The surface this binder covers on its target, a thioesterase domain-containing protein, is built around an N-terminal helix. A second helical stretch lies alongside, and loops, one ending in basic residues, form the rim.

Target sequence: MSDKLRIAKQFIAALPYSGALGMELQELDGGVAVIDMPYDERLIGDPRTGVLHGGAVSALMDTCCGAAVMSHPSNPGGTATIDLRIEYLRAAVPGQRITARAECYHVTRNVAFVRATAQDEEDGSPVATATGSFTVEGKR

Starting minibinder, 63 residues: HHHHRHLKVLEIEVYIDEDGNTVFVVYLKDEDGNDYVEEIYFSPDNPEFDDPYKVLDYALDLQ

The predicted pose of the binder on its target:
Amino acid sequence: MSDKLRIAKQFIAALPYSGALGMELQELDGGVAVIDMPYDERLIGDPRTGVLHGGAVSALMDTCCGAAVMSHPSNPGGTATIDLRIEYLRAAVPGQRITARAECYHVTRNVAFVRATAQDEEDGSPVATATGSFTVEGKR
Amino acid sequence: HHHHRHLKVLEIEVYIDEDGNTVFVVYLKDEDGNDYVEEIYFSPDNPEFDDPYKVLDYALDLQ
């Protein structure tokens, strides 16, 4: 495991909100990030079905997009969400891990543009998709 | 002042102090094997570290 990935894994796990959700960084390179998280009964949005609250999925995707920006070859010194538009396509299957994959596909002087998907363990369409923009800070 | 840029990041931890501040604890080792610990106070009022990703960038730049 590269030092970059090792350090970023520890950083993601240390953040209070991502640590509380059990987020684990799996990939970080070239503007791409992959983060997954376990199913957690405390995050159930609908107790009748066991379906996760959409806020857990959105937190995962937002964190993953920020990580993707930080891995972009332009080497940003910091980033923060400007906007993230999420399309919730279907409920995630209860009991399964959710995996987000984000790509920072374009960076200007001040703004990074991202897209992402969130997937459970099923084949087929994603649970959610997203597009958005993030601030980009230069180093220094 | 000299800036020693060859510090290996061993581990990053976070805690919330008594005043509610988020504190990043970065464990470091130099080329001679000496251990160092740096505490970074994350706050909207700290312009150097007002965004968590600035802490990540700092740690990555040490490598």

At the start, the binder's first strand runs along target Arg6 to Pro16, while its helix lies across target Ile7, Phe11 and Met70 and reaches Lys139. All structures and outcomes here are computed, by comparing predicted interfaces, rather than measured. Each variant makes one substitution in the parent, the best binder so far.

## Binder Leu10

Does p.Leu10Arg weaken or strengthen the predicted grip on the target?

Prediction: Neither, the grip is essentially unchanged, and the parent stays. Leu10 makes backbone hydrogen bonds to target Arg6 and Gln10. Arginine keeps only the second, while binder Lys8 gains a salt bridge to target Asp3, which may offset the loss.

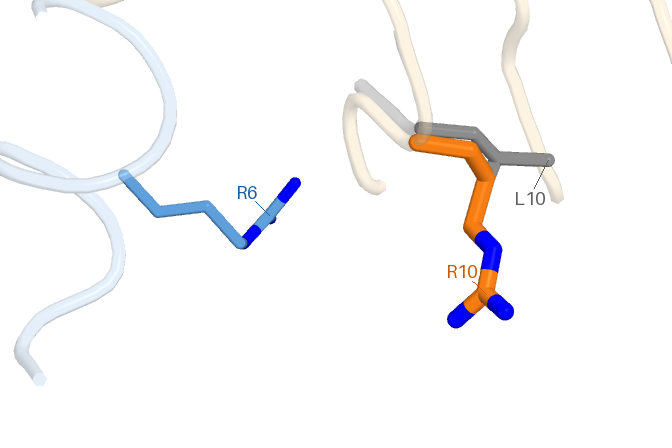
The p.Leu10Arg site, with the old side chain gray, the new one orange and target Arg6 blue. Dashes in these pictures mark polar contacts in a single prediction; the description keeps to bonds found in a majority of the models.

## Binder Gln63

Does p.Gln63Phe give better predicted affinity than the parent has?

Prediction: No, poorer affinity. The terminal glutamine rests against target Ile7, but with phenylalanine no reliable pose emerges. An aromatic ring may be ill suited to this chain end.

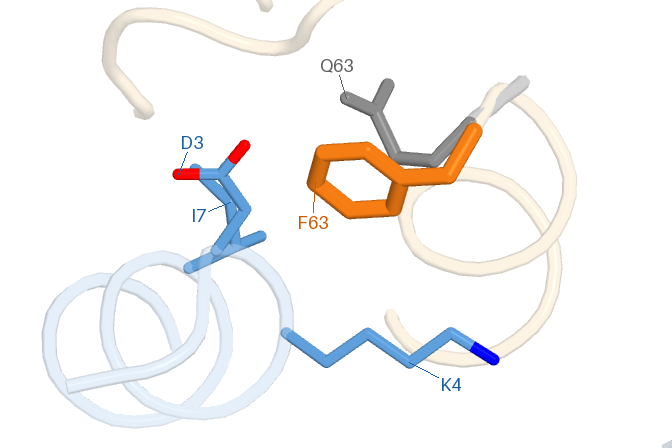
The p.Gln63Phe site with target Asp3, Lys4 and Ile7.

## Binder Asp51

Is the binder improved by p.Asp51Glu?

Prediction: It appears so, and this variant becomes the parent. Both acids hydrogen-bond to the backbone of target Thr79. The extra methylene may let this loop residue reach more comfortably, though the unchanged contact does not explain the gain.

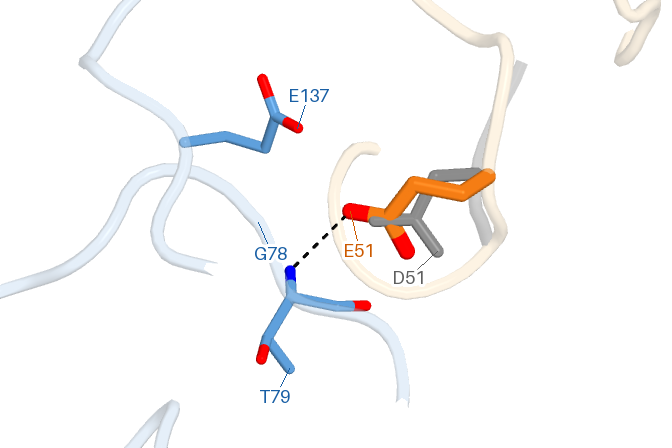
The p.Asp51Glu site with target Gly78, Thr79 and Glu137.

## Binder Leu56

Does p.Leu56Ile loosen or tighten the modelled grip?

Prediction: It loosens it greatly. Leu56 sits in the binder's helix against target Ala8, Phe11 and Met70, and its isomer leaves the binder without a dependable placement. Isoleucine branches next to the backbone, which may crowd this tightly fitted spot.

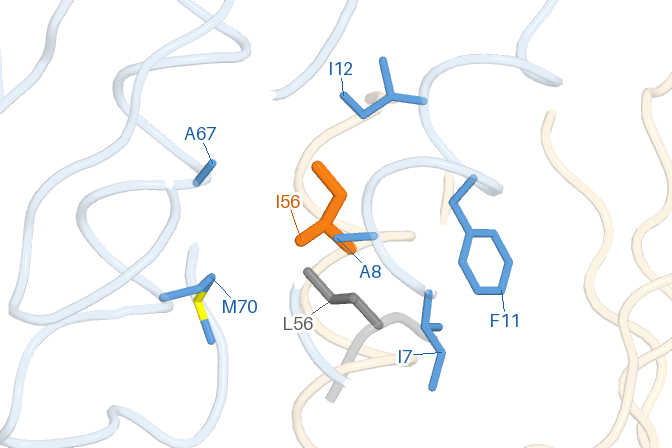
The p.Leu56Ile site with target residues including Ala8, Phe11 and Met70.

## Binder Glu13

Should we expect better affinity from p.Glu13Arg?

Prediction: No, about equal affinity, so glutamate stays. Either side chain on this strand only grazes target Ala14, which is probably why reversing the charge matters so little.

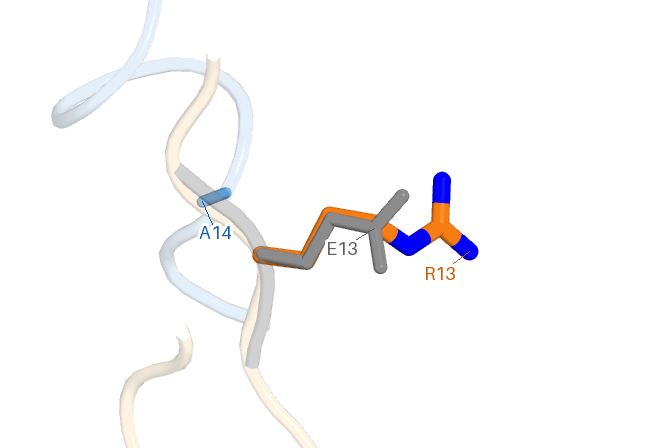
The p.Glu13Arg site with target Ala14.

## Binder Glu48

Does p.Glu48His improve the binder?

Prediction: It appears not; modelled binding worsens sharply. Loop residue Glu48 just brushes target Arg140, and the histidine variant cannot be placed with confidence. Longer-range attraction between acid and base may be lost, but so slight a contact hardly explains so large a drop.

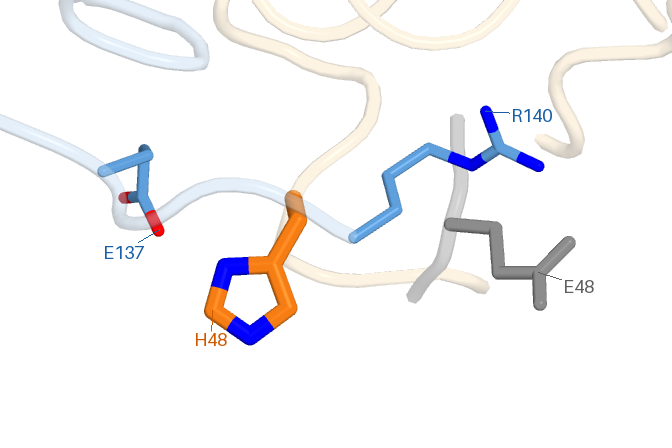
The p.Glu48His variant laid onto the parent's pose, with target Glu137 and Arg140.

## Binder Ile12

Is the computed grip weaker or stronger with p.Ile12Val?

Prediction: Much weaker. Binder Ile12 makes a backbone hydrogen bond to target Gln10 and leans on target Phe11. With valine the pose becomes uncertain, suggesting that the one missing carbon helps seat the first strand.

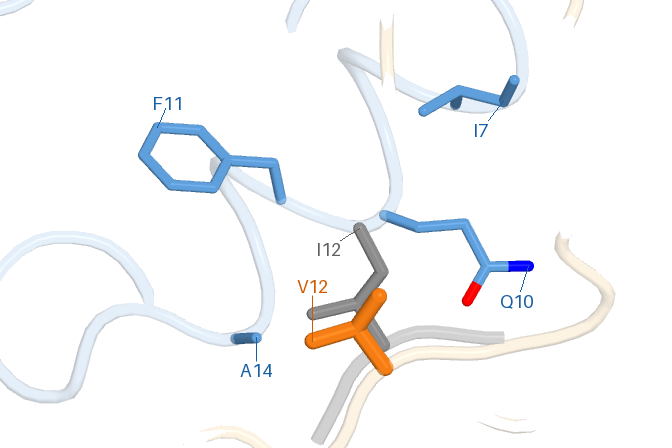
The p.Ile12Val variant laid onto the parent's pose, with target Ile7, Gln10, Phe11 and Ala14.

## Binder Tyr53

Does p.Tyr53Trp raise predicted affinity above the parent's?

Prediction: Yes, better affinity, and it is carried forward. From the helix, tyrosine contacts target Phe11, Gly66, Ala67, Met70 and Thr79 and hydrogen-bonds to the backbone of target Thr63 and Ala67. Tryptophan gives up those bonds, keeps the packing and extends it to target Ile12 and Thr63, while binder Val55 meets target Phe11. Filling this pocket with a broader ring seems worth more than the polar bonds.

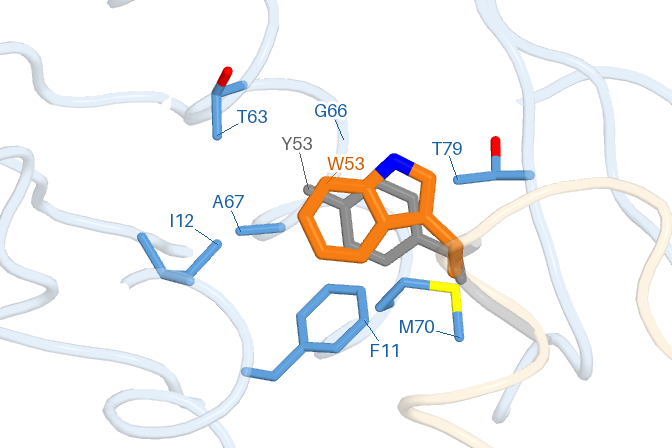
The p.Tyr53Trp site with target Phe11, Ile12, Thr63, Gly66, Ala67, Met70 and Thr79.

## Binder Val14

Is p.Val14Ala an improvement?

Prediction: It appears so, and we have a new parent. Valine touches target Ala14 and Pro16. Alanine keeps only the first contact, and binder Thr22, on the second strand, takes up the proline. A smaller side chain may let the sheet settle closer.

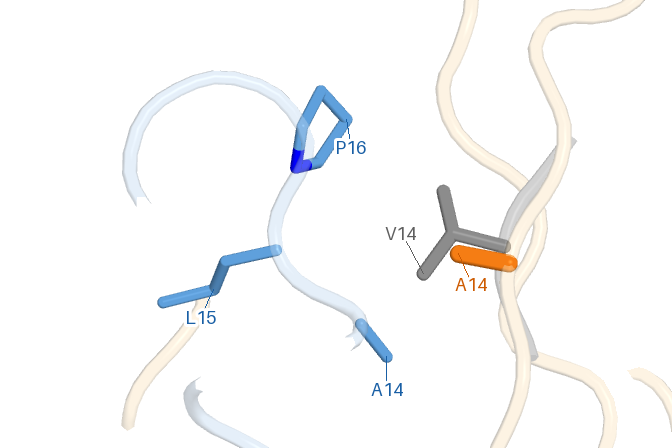
The p.Val14Ala site with target Ala14, Leu15 and Pro16.

## Binder Tyr58

Does p.Tyr58Glu weaken or strengthen the predicted grip?

Prediction: It weakens it severely. The helix tyrosine lies against target Arg140, whereas glutamate finds no lasting partner despite its complementary charge. Binder Ile12 also loses its packing with target Gln10, and binder Glu48 with Arg140; new polar bonds to target Arg6 and Glu137 do not compensate. The arginine may need a flat ring to rest on.

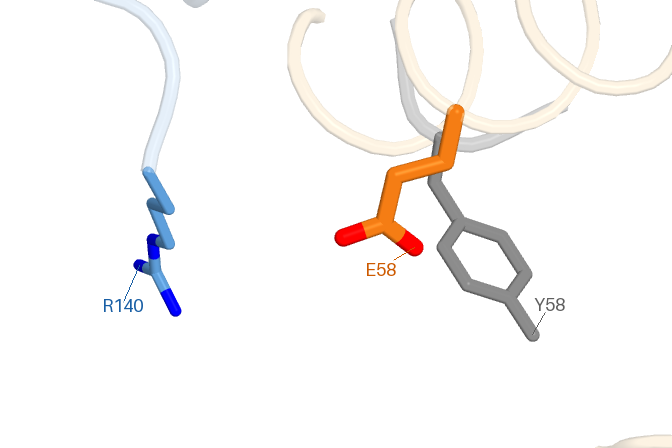
The p.Tyr58Glu site with target Arg140.

## Binder Glu11

Does p.Glu11Lys bring better computed affinity?

Prediction: No, about equal affinity, and it is not kept. Glutamate on the first strand rests against target Gln10, while lysine hardly reaches it. That contact apparently contributes little.

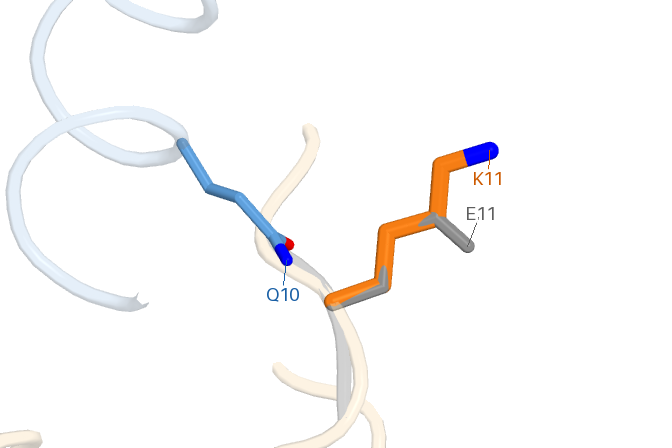
The p.Glu11Lys site with target Gln10.

## Binder Leu56 again

Is the binder improved by p.Leu56Ala?

Prediction: It appears not; expected binding hardly changes, so leucine stays. In this parent Leu56 touches target Ala8 and Phe11, and alanine retains only Phe11. Among other shifts, binder Phe24 gains target Ala14 and binder Asp57 gains target Gly78, perhaps compensating. Since alanine is tolerated where isoleucine, in an earlier parent, is not, shape seems to matter more than bulk.

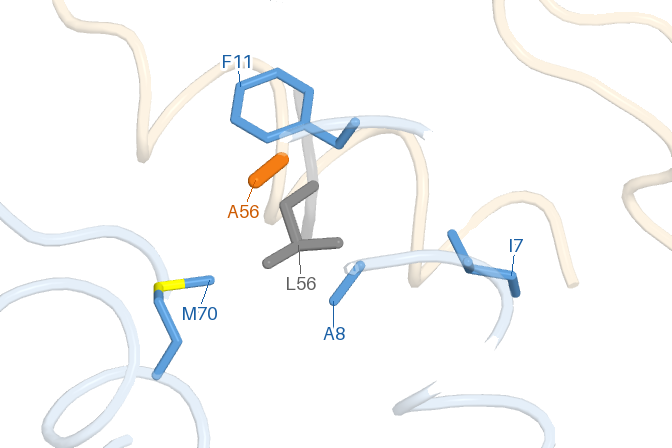
The p.Leu56Ala site with target Ile7, Ala8, Phe11 and Met70.

## Binder Val55

What does p.Val55Trp do to the modelled grip?

Prediction: It weakens it greatly. Both residues reach target Phe11 from the helix, but binder Trp53 now loses target Thr63, and binder Glu48 loses target Arg140. The bulky indole may push the helix out of its seat.

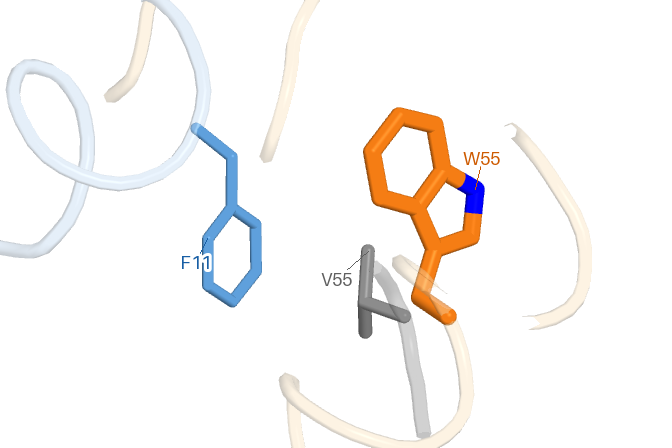
The p.Val55Trp site with target Phe11.

## Binder Leu60

Does p.Leu60Gln give better predicted affinity than the parent has?

Prediction: No, about equal affinity, and the parent stands. Glutamine preserves leucine's packing with target Lys4 and Ile7 and adds a hydrogen bond to the Lys4 backbone. That bond may only repay the cost of taking water away from the amide.

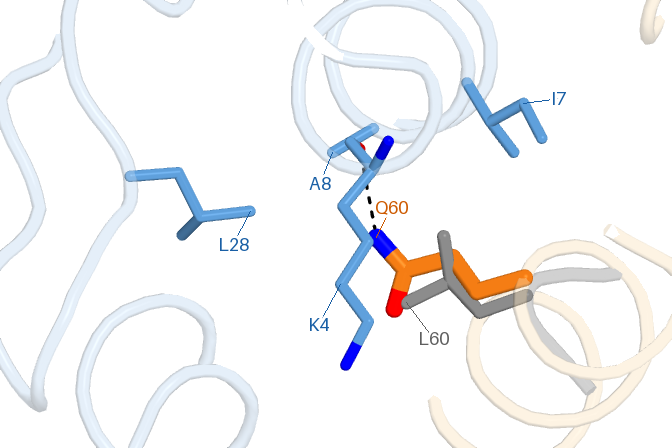
The p.Leu60Gln site with target Lys4, Ile7, Ala8 and Leu28.

## Binder Phe24

Does p.Phe24Tyr make a better binder?

Prediction: It appears not; computed binding worsens. From the second strand, phenylalanine covers target Phe11 and Leu15, but tyrosine holds only Leu15. The hydroxyl is probably unwelcome in this nonpolar patch and shifts the ring.

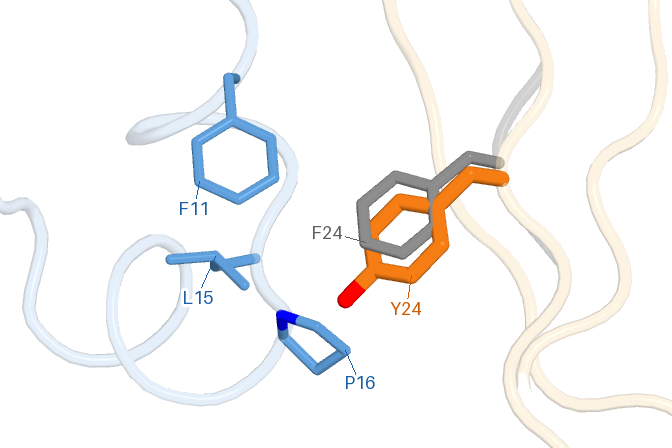
The p.Phe24Tyr site with target Phe11, Leu15 and Pro16.

## Binder Pro52

Is the predicted grip looser or tighter with p.Pro52Lys?

Prediction: Far looser. Proline touches target Leu15, and lysine touches target Phe11 as well, so packing here does not explain the drop. Plausibly, a charge suits this greasy patch poorly, and the start of the helix misses proline's rigidity. Binder Lys8 also comes near the like-charged target Arg6.

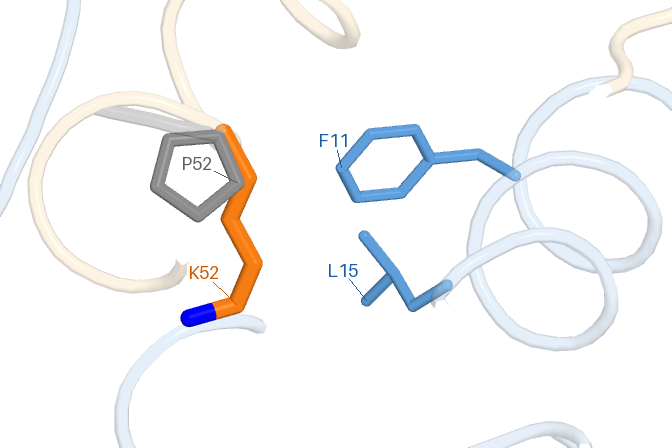
The p.Pro52Lys site with target Phe11 and Leu15.

## Binder Asp57

Should we expect higher affinity from p.Asp57Leu?

Prediction: No, poorer affinity. The helix aspartate contacts target Gly77 and forms a salt bridge with target Lys139. Leucine keeps Gly77 and adds target Met70 but forfeits the bridge, while binder Asp50 nears the like-charged target Glu137. Charge pairing seems more valuable at this rim than extra nonpolar contact.

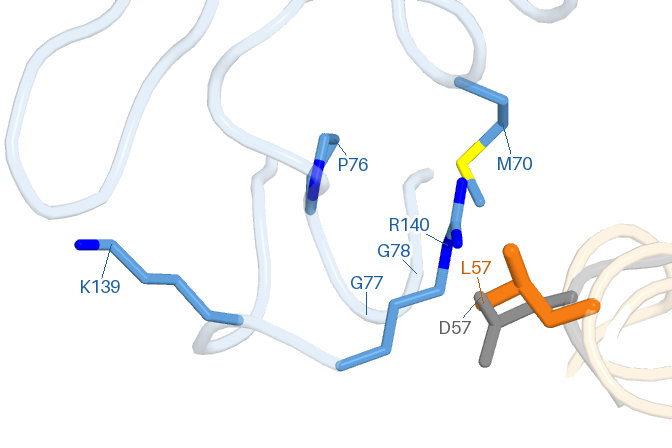
The p.Asp57Leu site with target residues including Met70, Gly77 and Lys139.

## Binder Glu13 again

Is the binder improved by p.Glu13Asp?

Prediction: It appears not; modelled binding is much the same, and glutamate remains. The shorter acid skims target Ala14 just as the longer one does. Together with the arginine variant, this suggests that neither length nor charge counts for much here.

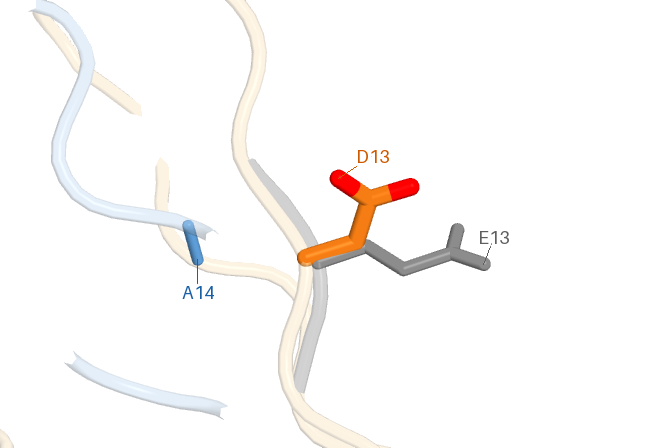
The p.Glu13Asp site with target Ala14.

## Binder Ala59

Does p.Ala59Ile weaken or strengthen the computed grip?

Prediction: It strengthens it, and the substitution is kept. Alanine in the helix lightly touches target Ile7, and isoleucine also grazes target Phe11. Binder Phe24 gains target Ala14 and binder Phe42 gains target Leu15, while binder Glu48, Trp53 and Gln63 lose target Arg140, Phe11 and Ile7, respectively. With so little direct contact, the benefit may come from repacking around the larger side chain.

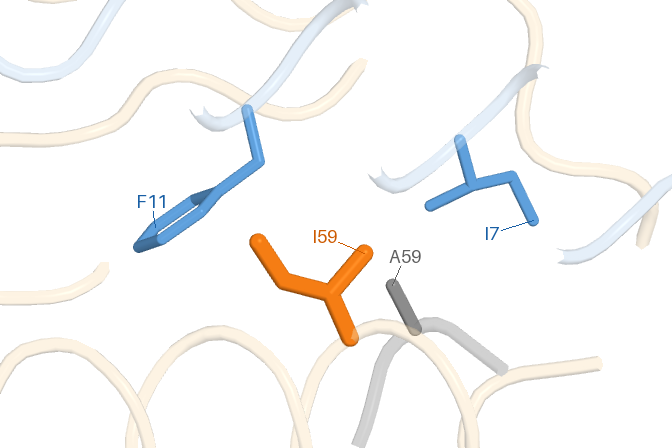
The p.Ala59Ile site with target Ile7 and Phe11.

## What the target wants

The best design combines p.Val14Ala, p.Asp51Glu, p.Tyr53Trp and p.Ala59Ile. It is predicted to bind far better than the start, with a confidently modelled interface.

Final sequence: HHHHRHLKVLEIEAYIDEDGNTVFVVYLKDEDGNDYVEEIYFSPDNPEFDEPWKVLDYILDLQ

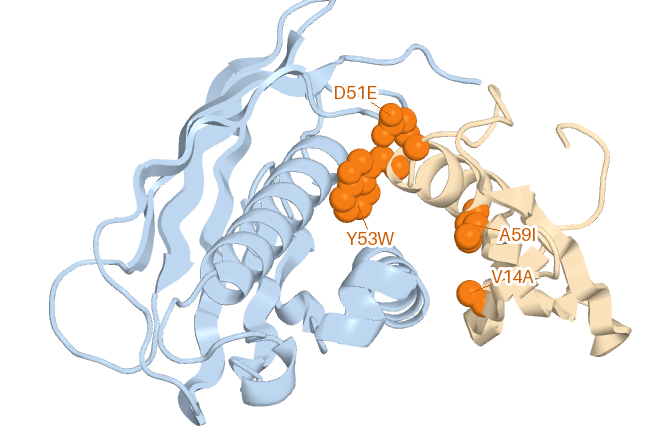
The whole final complex, with the target pale blue, the binder pale orange and side chains that differ from the start as orange spheres.

The predictions favor a closely fitted nonpolar cover for target Phe11 and Leu15, supplied by binder Ile12, Phe24, Pro52, Val55 and Leu56, with isoleucine nearby at 59. They favor a broad aromatic at binder position 53, against target Thr63, Gly66, Ala67 and Met70. Along the first strand, which makes backbone hydrogen bonds to target Arg6 and Gln10, they prefer a small residue at position 14.

At the rim, they favor an acid at binder position 57 for target Lys139, a ring at 58 for target Arg140, and glutamates at 48 and 51, the latter finally resting against target Ala80. Binder positions 10, 11, 13 and 60 tolerate the substitutions tried, and 56 accepts alanine.

Within the binder's nonpolar face, the predictions argue against shortening Ile12, adding a hydroxyl at 24, or placing lysine at 52, a bulky ring at 55 or isoleucine at 56. Around it, they disfavor giving up the acids at 48 and 57, trading the ring at 58 for an acid, or ending the chain with phenylalanine.